# Reading an antibody interface with a bacterial ribosome-associated protein

The starting design is an antibody Fv that sits across several loops and an adjoining helical surface of its target, a bacterial ribosome-associated protein.

Starting design: VH: EVQLVESGGGLVQPGGSLRLSCAASGFTLNNNEINWVRQAPGKGLEWVGEIFQASGVLTTHYAESVKGRFTISRDDSKNSLYLQMNSLKTEDTAVYYCARMPIRRSGSTDPDELKAPWGQGTTVTVSS VL: DIVMTQTPLSLSVTPGQPASISCKSSQSLVTSGGKLDLNWVLQKPGQSPQRLIYEASNRSSGVPDRFSGSGSGTDFTLKISRVEAEDVGVYYCMQAYDDITFGQGTKLEIK

Target: MEAFIIEGEYIQLNQLLKALFWVGTGGEAMLRISQGEVQVNGVVTTVKRKKLYPGDTVSFNGQTILVQ

Predicted starting complex, target first:
Amino acid sequence: MEAFIIEGEYIQLNQLLKALFWVGTGGEAMLRISQGEVQVNGVVTTVKRKKLYPGDTVSFNGQTILVQ
Amino acid sequence: EVQLVESGGGLVQPGGSLRLSCAASGFTLNNNEINWVRQAPGKGLEWVGEIFQASGVLTTHYAESVKGRFTISRDDSKNSLYLQMNSLKTEDTAVYYCARMPIRRSGSTDPDELKAPWGQGTTVTVSS
Amino acid sequence: DIVMTQTPLSLSVTPGQPASISCKSSQSLVTSGGKLDLNWVLQKPGQSPQRLIYEASNRSSGVPDRFSGSGSGTDFTLKISRVEAEDVGVYYCMQAYDDITFGQGTKLEIK
């Protein structure tokens, strides 16, 4: 499982999807999240600005990343 | 001192446009969440939108009431951000504030990182 | 959007007496980091808002210790142990768990 290292205390879910190029735009990130296509720690979330901390996992379209 | 100062408010007719500025001092805009919040006369606080950079990623996000009409941008050379307001309506009449939501850097003890300043506000009046 | 409901909307207090303001959210504000993403903001007459409390219970710098915040999940309380004249203003709860929303505000006055 690959990792994404964050610089501050957290990153927002929409920002992470954009940073990984899992979506092309922030607007696409928000749409995909609101449609229930994203899991955080194995649970579907529709919270677009969900704060992600070190230790959280994010899954989208068969891919999973660890926040560090 | 960590500060935010708004400017650019004024009187504008419905359908018009106006650009507000928010100048930051004492911190850089990178790795900071800055929000625009407005207050209609005699009313409570209403979130307008955010501009936020974290870990090199910059995003903007808007309240439904302004989406498609308002745009937030920033100019790092002036350490400032802007709220471009188009297709203004009388309901947009308010005092507009910018405010920082602090994010602590891992391991930092800098007390300025915990400060959440609000600007003093700038007044927008949309009236025919 | 997360709906924030404050009670009471108006409060008149004799100086030196305690005050308590309640805020309820329409959904849990607990982040995966274990923090409560609830803030209290005070707007004194003629002034811009200022943050008093973050993460439900942490006082911002310069906020007197007579202010305290508490809560869990969806239910939050701001207490002032002894109200002073300078505490007059409108108090808002504010969530930043998702798109920021505010309670309706509680106007605190001195009797």
């Amino acid at each position: 499982m690959e990792a994404f290292i964050i610089e501050g205390e957290y990153i927002q879910l929409n920002q992470l999807l954009k940073a990984l190029f899992w979506v092309g735009t922030g607007g696409e990130a928000m749409l995909r999240i609101s449609q229930g296509e994203v899991q955080v720690n194995g649970v579907v979330t529709t919270v677009k600005r969900k704060k992600l901390y070190p230790g959280d996992t994010v899954s989208f379209n068969g891919q999973t990343i660890l926040v560090q | 001192e960590v500060q935010l100062v708004e400017s650019g408010g004024g009187l504008v007719q419905p359908g018009g446009s106006l650009r507000l500025s928010c100048a930051a001092s004492g911190f850089t805009l990178n790795n900071n969440e800055i929000n625009w919040v407005r207050q209609a006369p005699g009313k409570g606080l209403e979130w307008v939108g955010e501009i936020f950079q974290a870990s090199g990623v910059l995003t903007t996000h808007y309240a439904e009431s302004v989406k498609g009409r308002f745009t937030i941008s920033r100019d790092d050379s002036k350490n400032s951000l802007y709220l471009q307001m188009n297709s203004l309506k009388t309901e947009d009449t308010a005092v507009y504030y910018c405010a920082r939501m602090p994010i602590r850097r891992s391991g930092s003890t800098d007390p300025d990182e915990l400060k959440a300043p609000w600007g003093q506000g700038t007044t927008v009046t949309v009236s025919s | 959007d997360i709906v924030m409901t404050q009670t009471p909307l108006s409060l008149s207090v004799t100086p030196g007496q305690p005050a308590s303001i309640s805020c309820k959210s329409s959904q849990s504000l607990v982040t995966s980091g274990g923090k409560l993403d609830l803030n209290w903001v005070l707007q004194k007459p003629g002034q811009s808002p200022q943050r008093l409390i973050y993460e439900a219970s942490n006082r911002s710098s310069g906020v007197p210790d007579r202010f305290s915040g508490s809560g869990s999940g969806t239910d939050f309380t701001l207490k002032i142990s002894r109200v002073e004249a300078e505490d007059v203003g409108v108090y808002y709860c504010m969530q930043a768990y998702d798109d920021i929303t505010f309670g309706q505000g509680t106007k605190l006055e001195i009797k």

All structures and outcomes here are computed rather than measured, with each effect judged by comparing predicted interfaces. Numbering is sequential along each chain. Binder residues carry the prefix VH or VL, and residues without one belong to the target.

CDR-H2 lies against the helix bearing Gln15, CDR-H3 follows the loop around Glu9, and CDR-L1 meets Tyr53 and Asp56. A basic loop forms salt bridges with both chains: Arg49 with VH Glu33 and VH Glu50, Lys48 with VL Asp99, and Lys51 with VL Asp37. Each candidate is built on the best design so far, the baseline, and compared with it.

## The heavy-chain loops

What happens with VH Glu33Tyr in CDR-H1 and VH Ser55Arg in CDR-H2? The candidate ranks worse. In the baseline, the glutamate pairs with Arg49 and the serine hydrogen-bonds to the Glu7 backbone. Losing the charge pair is a plausible cause, but the candidate cannot be placed reliably, and either mutation could be responsible.

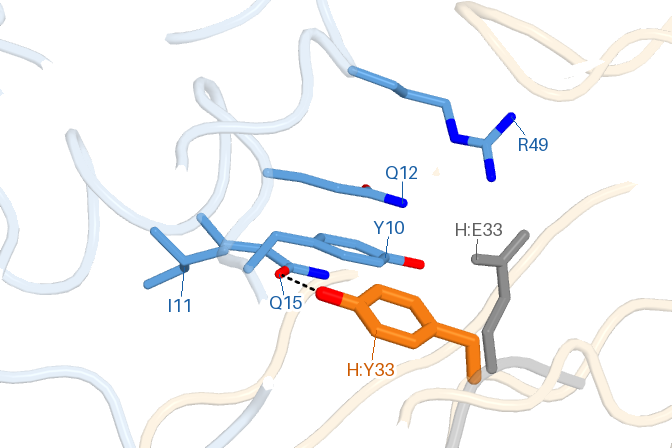
VH Glu33Tyr near Gln12 and Arg49, with the old side chain gray, the new one orange and target residues blue. In every panel, a dashed line is a polar contact in that particular model; a bond that most other predictions lack is treated as absent in the text.

How about VH Val57Trp in CDR-H2 with VH Arg104Ile in CDR-H3? This pair is predicted to be strongly deleterious. The valine rests against Gln15, Lys18 and Ala19, where tryptophan may not fit, and isoleucine cannot reproduce the arginine's salt bridge to Glu9. Without a trustworthy model of the complex, both explanations remain conjecture.

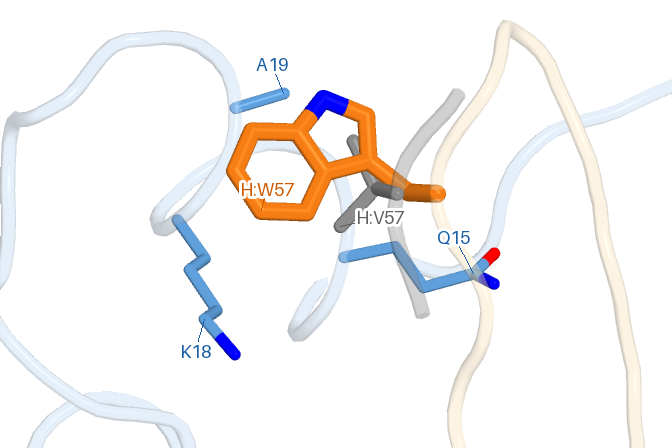
VH Val57Trp beside Gln15, Lys18 and Ala19.

Does shortening a CDR-H2 amide, VH Gln53Asn, matter? It is predicted to be neutral, so the baseline stays. Both side chains only graze Gln15, which suggests there is little to gain or lose.

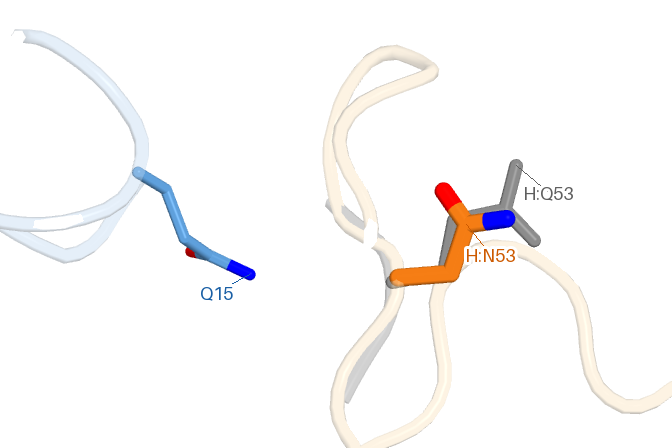
VH Gln53Asn next to Gln15.

## CDR-H2 and CDR-L1

What follows from VH Phe52Asn together with VL Lys35Arg? The ranking hardly moves, and neither is kept. The ring's packing against Tyr10, Gln12 and Gln15 gives way to a side-chain hydrogen bond with Gln15, and VH Ala54 gains contact with Ile11. The lysine's salt bridge to Glu9 disappears, with arginine only brushing Glu9 and Tyr53. Gains and losses may cancel.

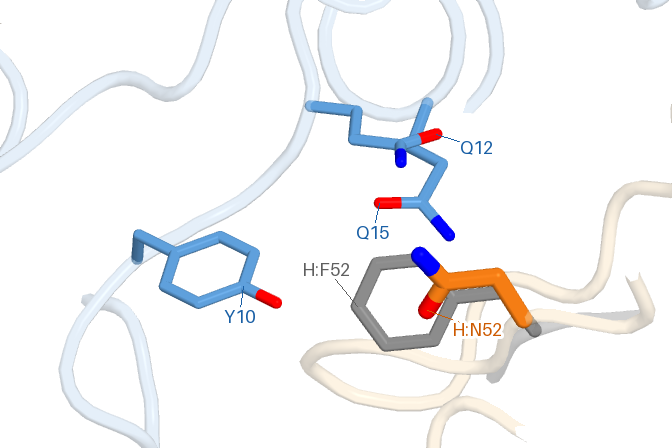
VH Phe52Asn among Tyr10, Gln12 and Gln15.

And two neighbouring mutations in CDR-L1, VL Ser32Arg and VL Gly33Val? Together they are predicted to be neutral, leaving the baseline unchanged. Arginine replaces serine's hydrogen bond to Asp56 with a salt bridge and reaches the Pro54 backbone, while valine settles against Tyr53. The added contacts do not explain the flat result.

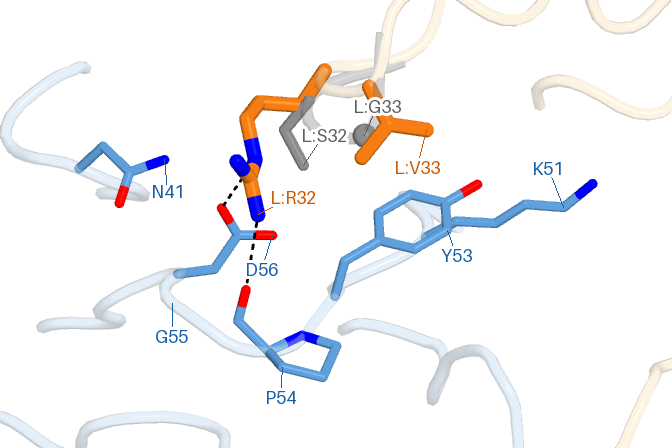
VL Ser32Arg and VL Gly33Val with Tyr53, Pro54 and Asp56.

What does VH Thr59His do in CDR-H2? It ranks far worse. Threonine both lies against Gln15 and hydrogen-bonds to it. A larger imidazole may be unable to match that close fit, though the candidate yields no dependable pose to inspect.

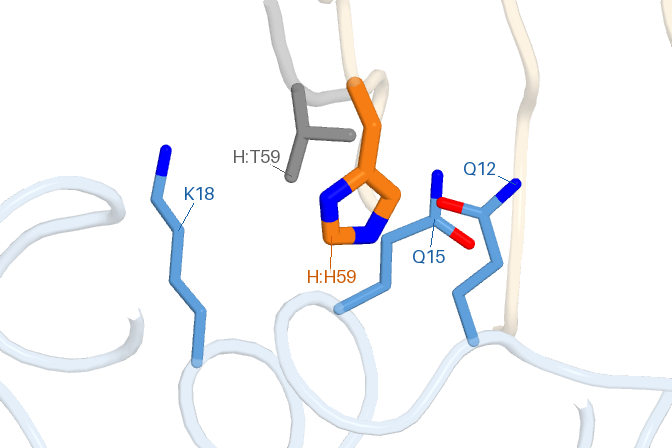
VH Thr59His near Gln12, Gln15 and Lys18.

What is one methyl group worth in CDR-L1, with VL Gly33Ala? It is predicted to be beneficial, and this candidate becomes the baseline. Glycine scarcely reaches Tyr53, whereas alanine rests against it, probably burying a little nonpolar surface. Valine makes this contact too, but its effect cannot be separated from that of its partner mutation.

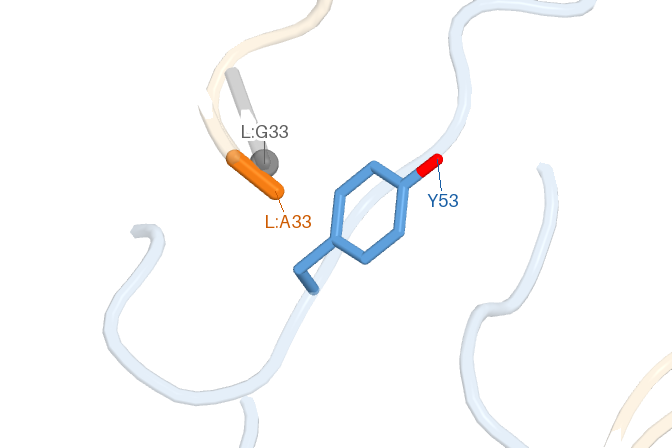
VL Gly33Ala beside Tyr53.

How does CDR-H2 respond to VH Ala54Tyr? The candidate ranks worse. Tyrosine keeps alanine's contact with Ile11, spreads over Ile6, Glu7 and Gly8, and bonds to the backbone of the latter two. However, VH Ser55 loses its bond to Glu7, VH Val57 its backbone bond to Gln15, and VH Phe52 its contact with Tyr10. The ring seems to make room at its neighbours' expense.

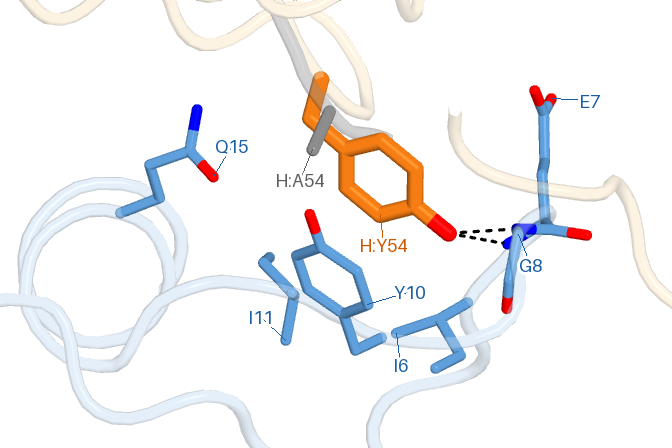
VH Ala54Tyr with Ile6, Glu7, Gly8 and Ile11.

## CDR-L3, CDR-H3 and CDR-H2

What would you expect of VL Asp98Trp in CDR-L3? The predicted effect is strongly deleterious. Aspartate touches Val47 and holds Arg49 through hydrogen bonds from both its side chain and its backbone. No reliable arrangement emerges for tryptophan, whose bulky, uncharged ring is presumably a poor substitute beside this basic loop.

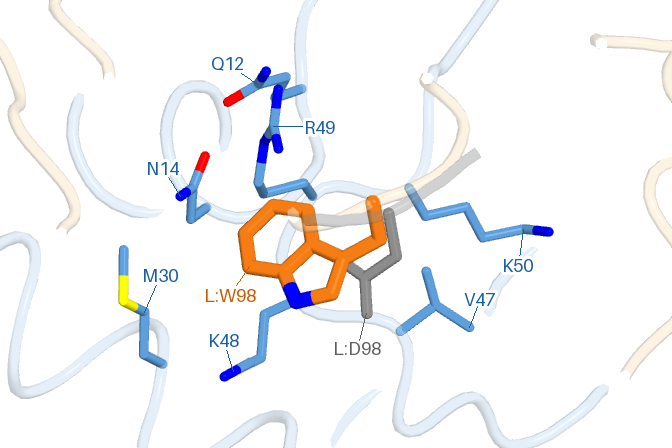
VL Asp98Trp, laid onto the baseline's pose, near Val47, Lys48 and Arg49.

Where does VH Gln53Thr in CDR-H2 with VH Ser106Arg in CDR-H3 land? It ranks about level with the baseline and is not adopted. Threonine, like glutamine, only skims Gln15. Arginine retains serine's backbone bond with Glu7, adds bonds to the backbones of Ile6 and Gln68, and lies along Ile6 to Gly8 and Pro54, yet the pair shows no net gain.

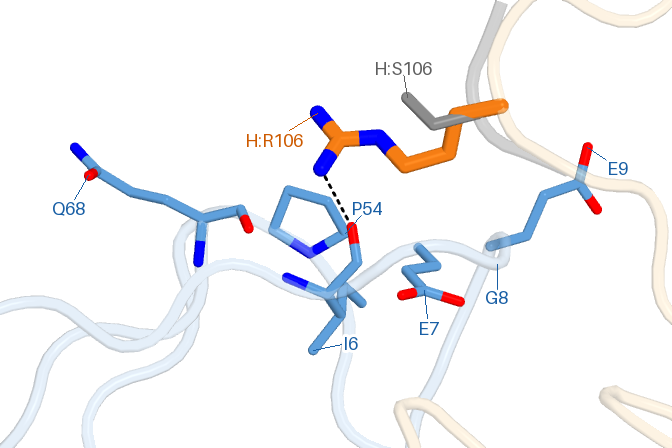
VH Ser106Arg with Ile6, Glu7, Pro54 and Gln68.

What if VH Ser106Arg comes with VL Ala96Ser in CDR-L3? This candidate ranks better, and both mutations are carried forward. The arginine makes much the same contacts as before. VL Ser96 loses alanine's backbone bond to Lys51, while VL Asp37 now presses against that lysine. The partner mutation appears to matter, although neither change is tested alone.

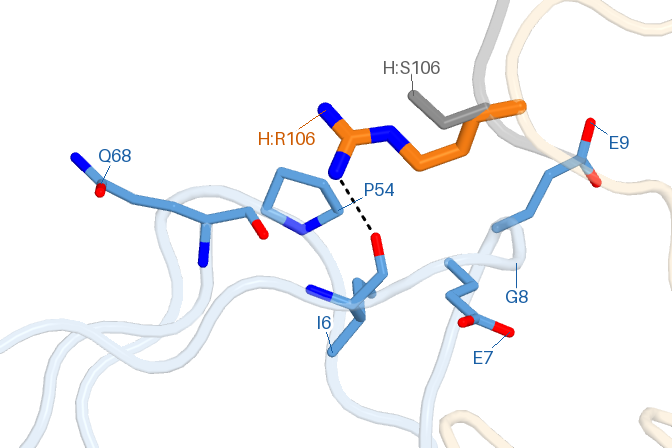
VH Ser106Arg alongside Glu7, Gly8, Pro54 and Gln68.

How do VH Phe52Val and VL Asp98Pro fare together? They rank far worse. Valine keeps the backbone bond to Gln15 but none of the ring's packing. Proline, which has neither a backbone NH nor a carboxylate, still touches Val47 but makes no bonds to Arg49. The salt bridge from VH Glu33 to Arg49 also goes, so a loosened hold on the basic loop may contribute.

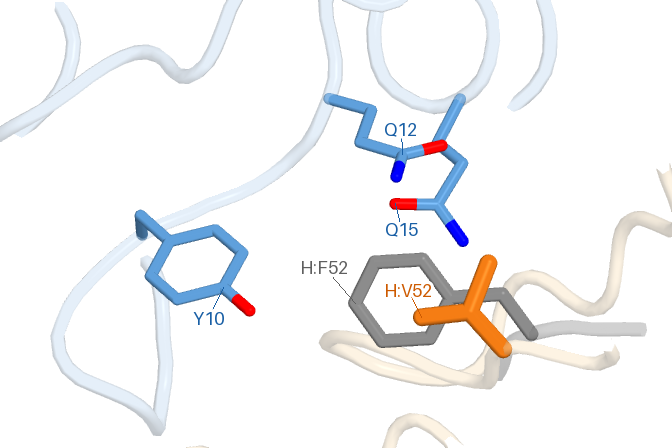
VH Phe52Val among Tyr10, Gln12 and Gln15.

## Polar contacts on both chains

What comes of pairing VH Phe52Asn with VL Ser32Thr? The combination is predicted to be beneficial and becomes the baseline. Asparagine trades aromatic packing for hydrogen bonds to Gln12 and Gln15, although VH Thr59 gives up its own bond to Gln15. VL Thr32 preserves serine's bond to Asp56 and adds packing there. Either mutation, or both, could supply the gain.

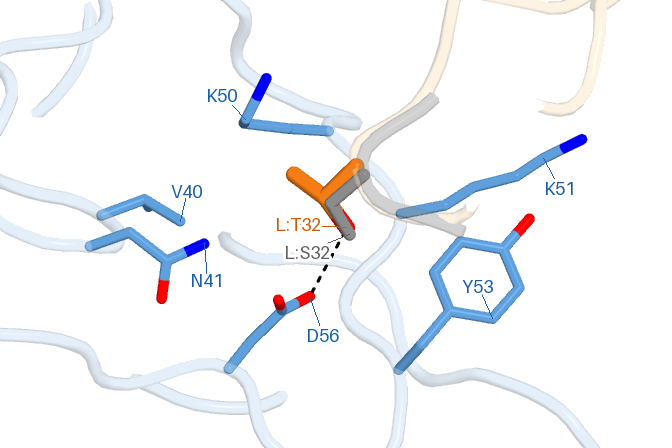
VL Ser32Thr near Tyr53 and Asp56.

Does VH Ser55Asn change the picture in CDR-H2? It ranks better and joins the baseline. Serine bonds only to the Glu7 backbone, while asparagine also bonds to that of Ile5 and nestles against Phe4, Ile6 and Glu7. An amide can donate and accept hydrogen bonds, which probably suits this exposed backbone. That seems to outweigh losing some Gln15 contacts and the salt bridge from VH Arg104 to Glu9.

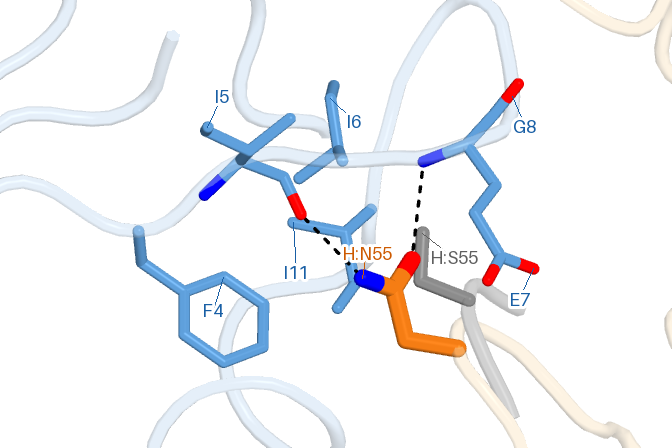
VH Ser55Asn with Phe4, Ile5, Ile6 and Glu7.

What about exchanging an acid for an amide in CDR-L3, VL Asp98Gln? The mutation is predicted to be deleterious. Glutamine keeps the Val47 contact and its own backbone bond to Arg49, but loses aspartate's bonds to the backbones of Lys48 and Arg49. VL Asp99 also loses its salt bridge with Lys48. The short carboxylate appears to be what this loop favors.

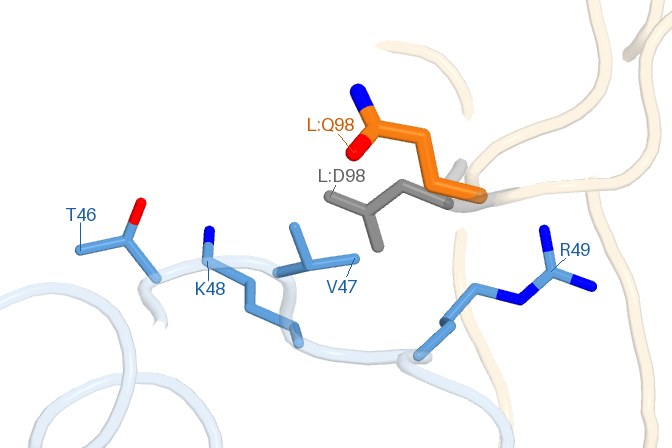
VL Asp98Gln beside Val47, Lys48 and Arg49.

What is the effect of VH Asn35Glu in CDR-H1 with VL Thr31Ile in CDR-L1? The pair ranks worse. Glutamate forms a salt bridge with Arg49, which asparagine hardly reaches, and isoleucine leans on Tyr53 as threonine does. These contacts do not explain the decline, though crowding another acid near VH Glu33 and VH Glu50 might be costly.

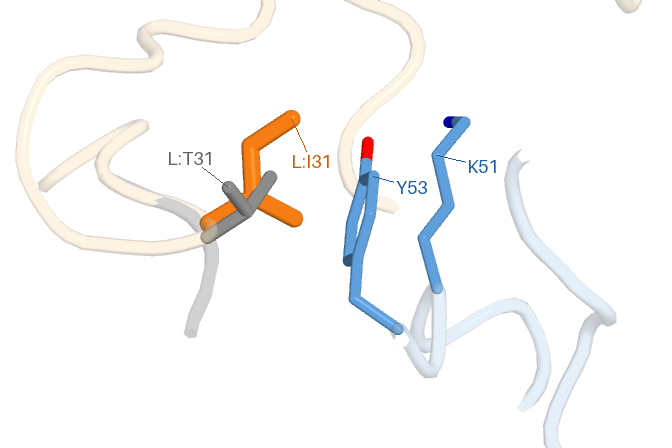
VL Thr31Ile near Lys51 and Tyr53.

How does VH Asn52Leu with VH Ile103Thr in CDR-H3 compare? This candidate is predicted to be deleterious. Leucine touches Gln12 and Gln15 but cannot replace asparagine's hydrogen bonds. Isoleucine covers Gly8 and Tyr10, whereas the smaller threonine only just reaches Tyr10. Either loss could account for the result.

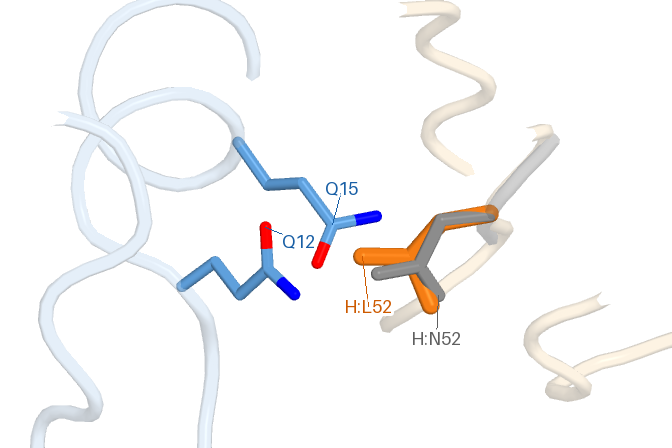
VH Asn52Leu with Gln12 and Gln15.

And if one hydroxyl-bearing residue replaces another in CDR-L1, as in VL Thr32Tyr? It ranks far worse. Tyrosine spreads across Val40, Lys50, Tyr53 and Asp56 but forfeits the hydrogen bond to Asp56. Serine, threonine and even the long arginine all give that carboxylate a polar partner, so its loss is a likelier cause than size alone.

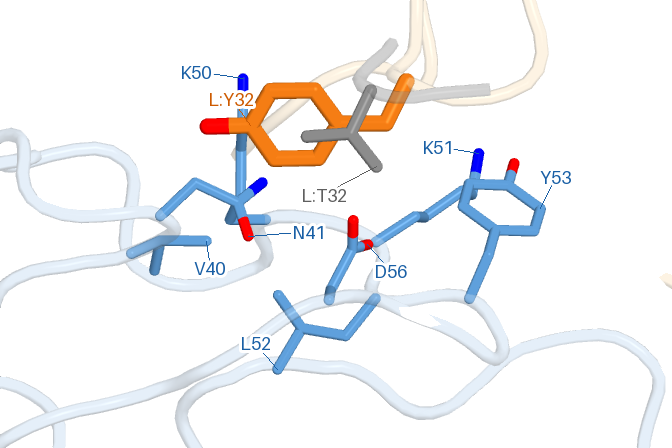
VL Thr32Tyr among Val40, Lys50, Tyr53 and Asp56.

## The whole interface

The best design of the series carries VH Phe52Asn, VH Ser55Asn, VH Ser106Arg, VL Ser32Thr, VL Gly33Ala and VL Ala96Ser. It ranks far better than the start, and its interface is predicted with confidence.

Its sequence: VH: EVQLVESGGGLVQPGGSLRLSCAASGFTLNNNEINWVRQAPGKGLEWVGEINQANGVLTTHYAESVKGRFTISRDDSKNSLYLQMNSLKTEDTAVYYCARMPIRRRGSTDPDELKAPWGQGTTVTVSS VL: DIVMTQTPLSLSVTPGQPASISCKSSQSLVTTAGKLDLNWVLQKPGQSPQRLIYEASNRSSGVPDRFSGSGSGTDFTLKISRVEAEDVGVYYCMQSYDDITFGQGTKLEIK

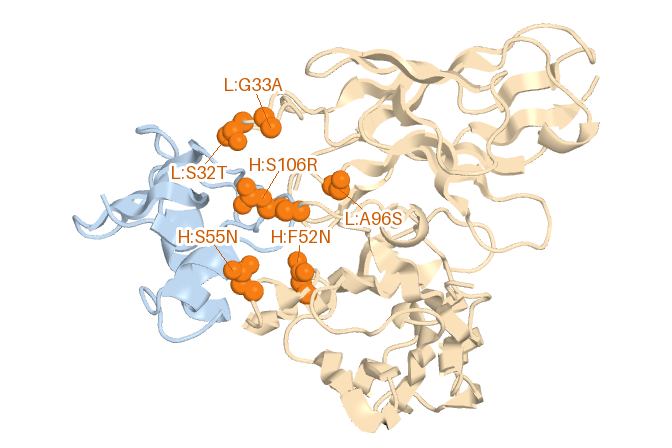
The final complex, with the target pale blue, the binder pale orange and the side chains that differ from the start as orange spheres.

So what does this target want from a binder? The predictions favor acids facing the basic loop: VH Glu33 and VH Glu50 at Arg49, VL Asp99 at Lys48 and VL Asp37 at Lys51. The clearest evidence concerns VL Asp98, which grips that loop's backbone, since every candidate replacing it ranks worse.

Elsewhere they favor compact side chains, notably VH Asn55 along the backbone from Ile5 to Glu7 and VL Ala33 against Tyr53. VH Asn52 at Gln12 and Gln15, VL Thr32 at Asp56 and VH Arg106 along Ile6 to Glu9 also belong to the preferred interface, though each arrives with a partner mutation.

They disfavor large rings at VH Ala54, VH Thr59, VL Thr32 and VL Asp98. Even where such a ring touches more of the target, it displaces existing hydrogen bonds, and the predictions prefer the smaller residue.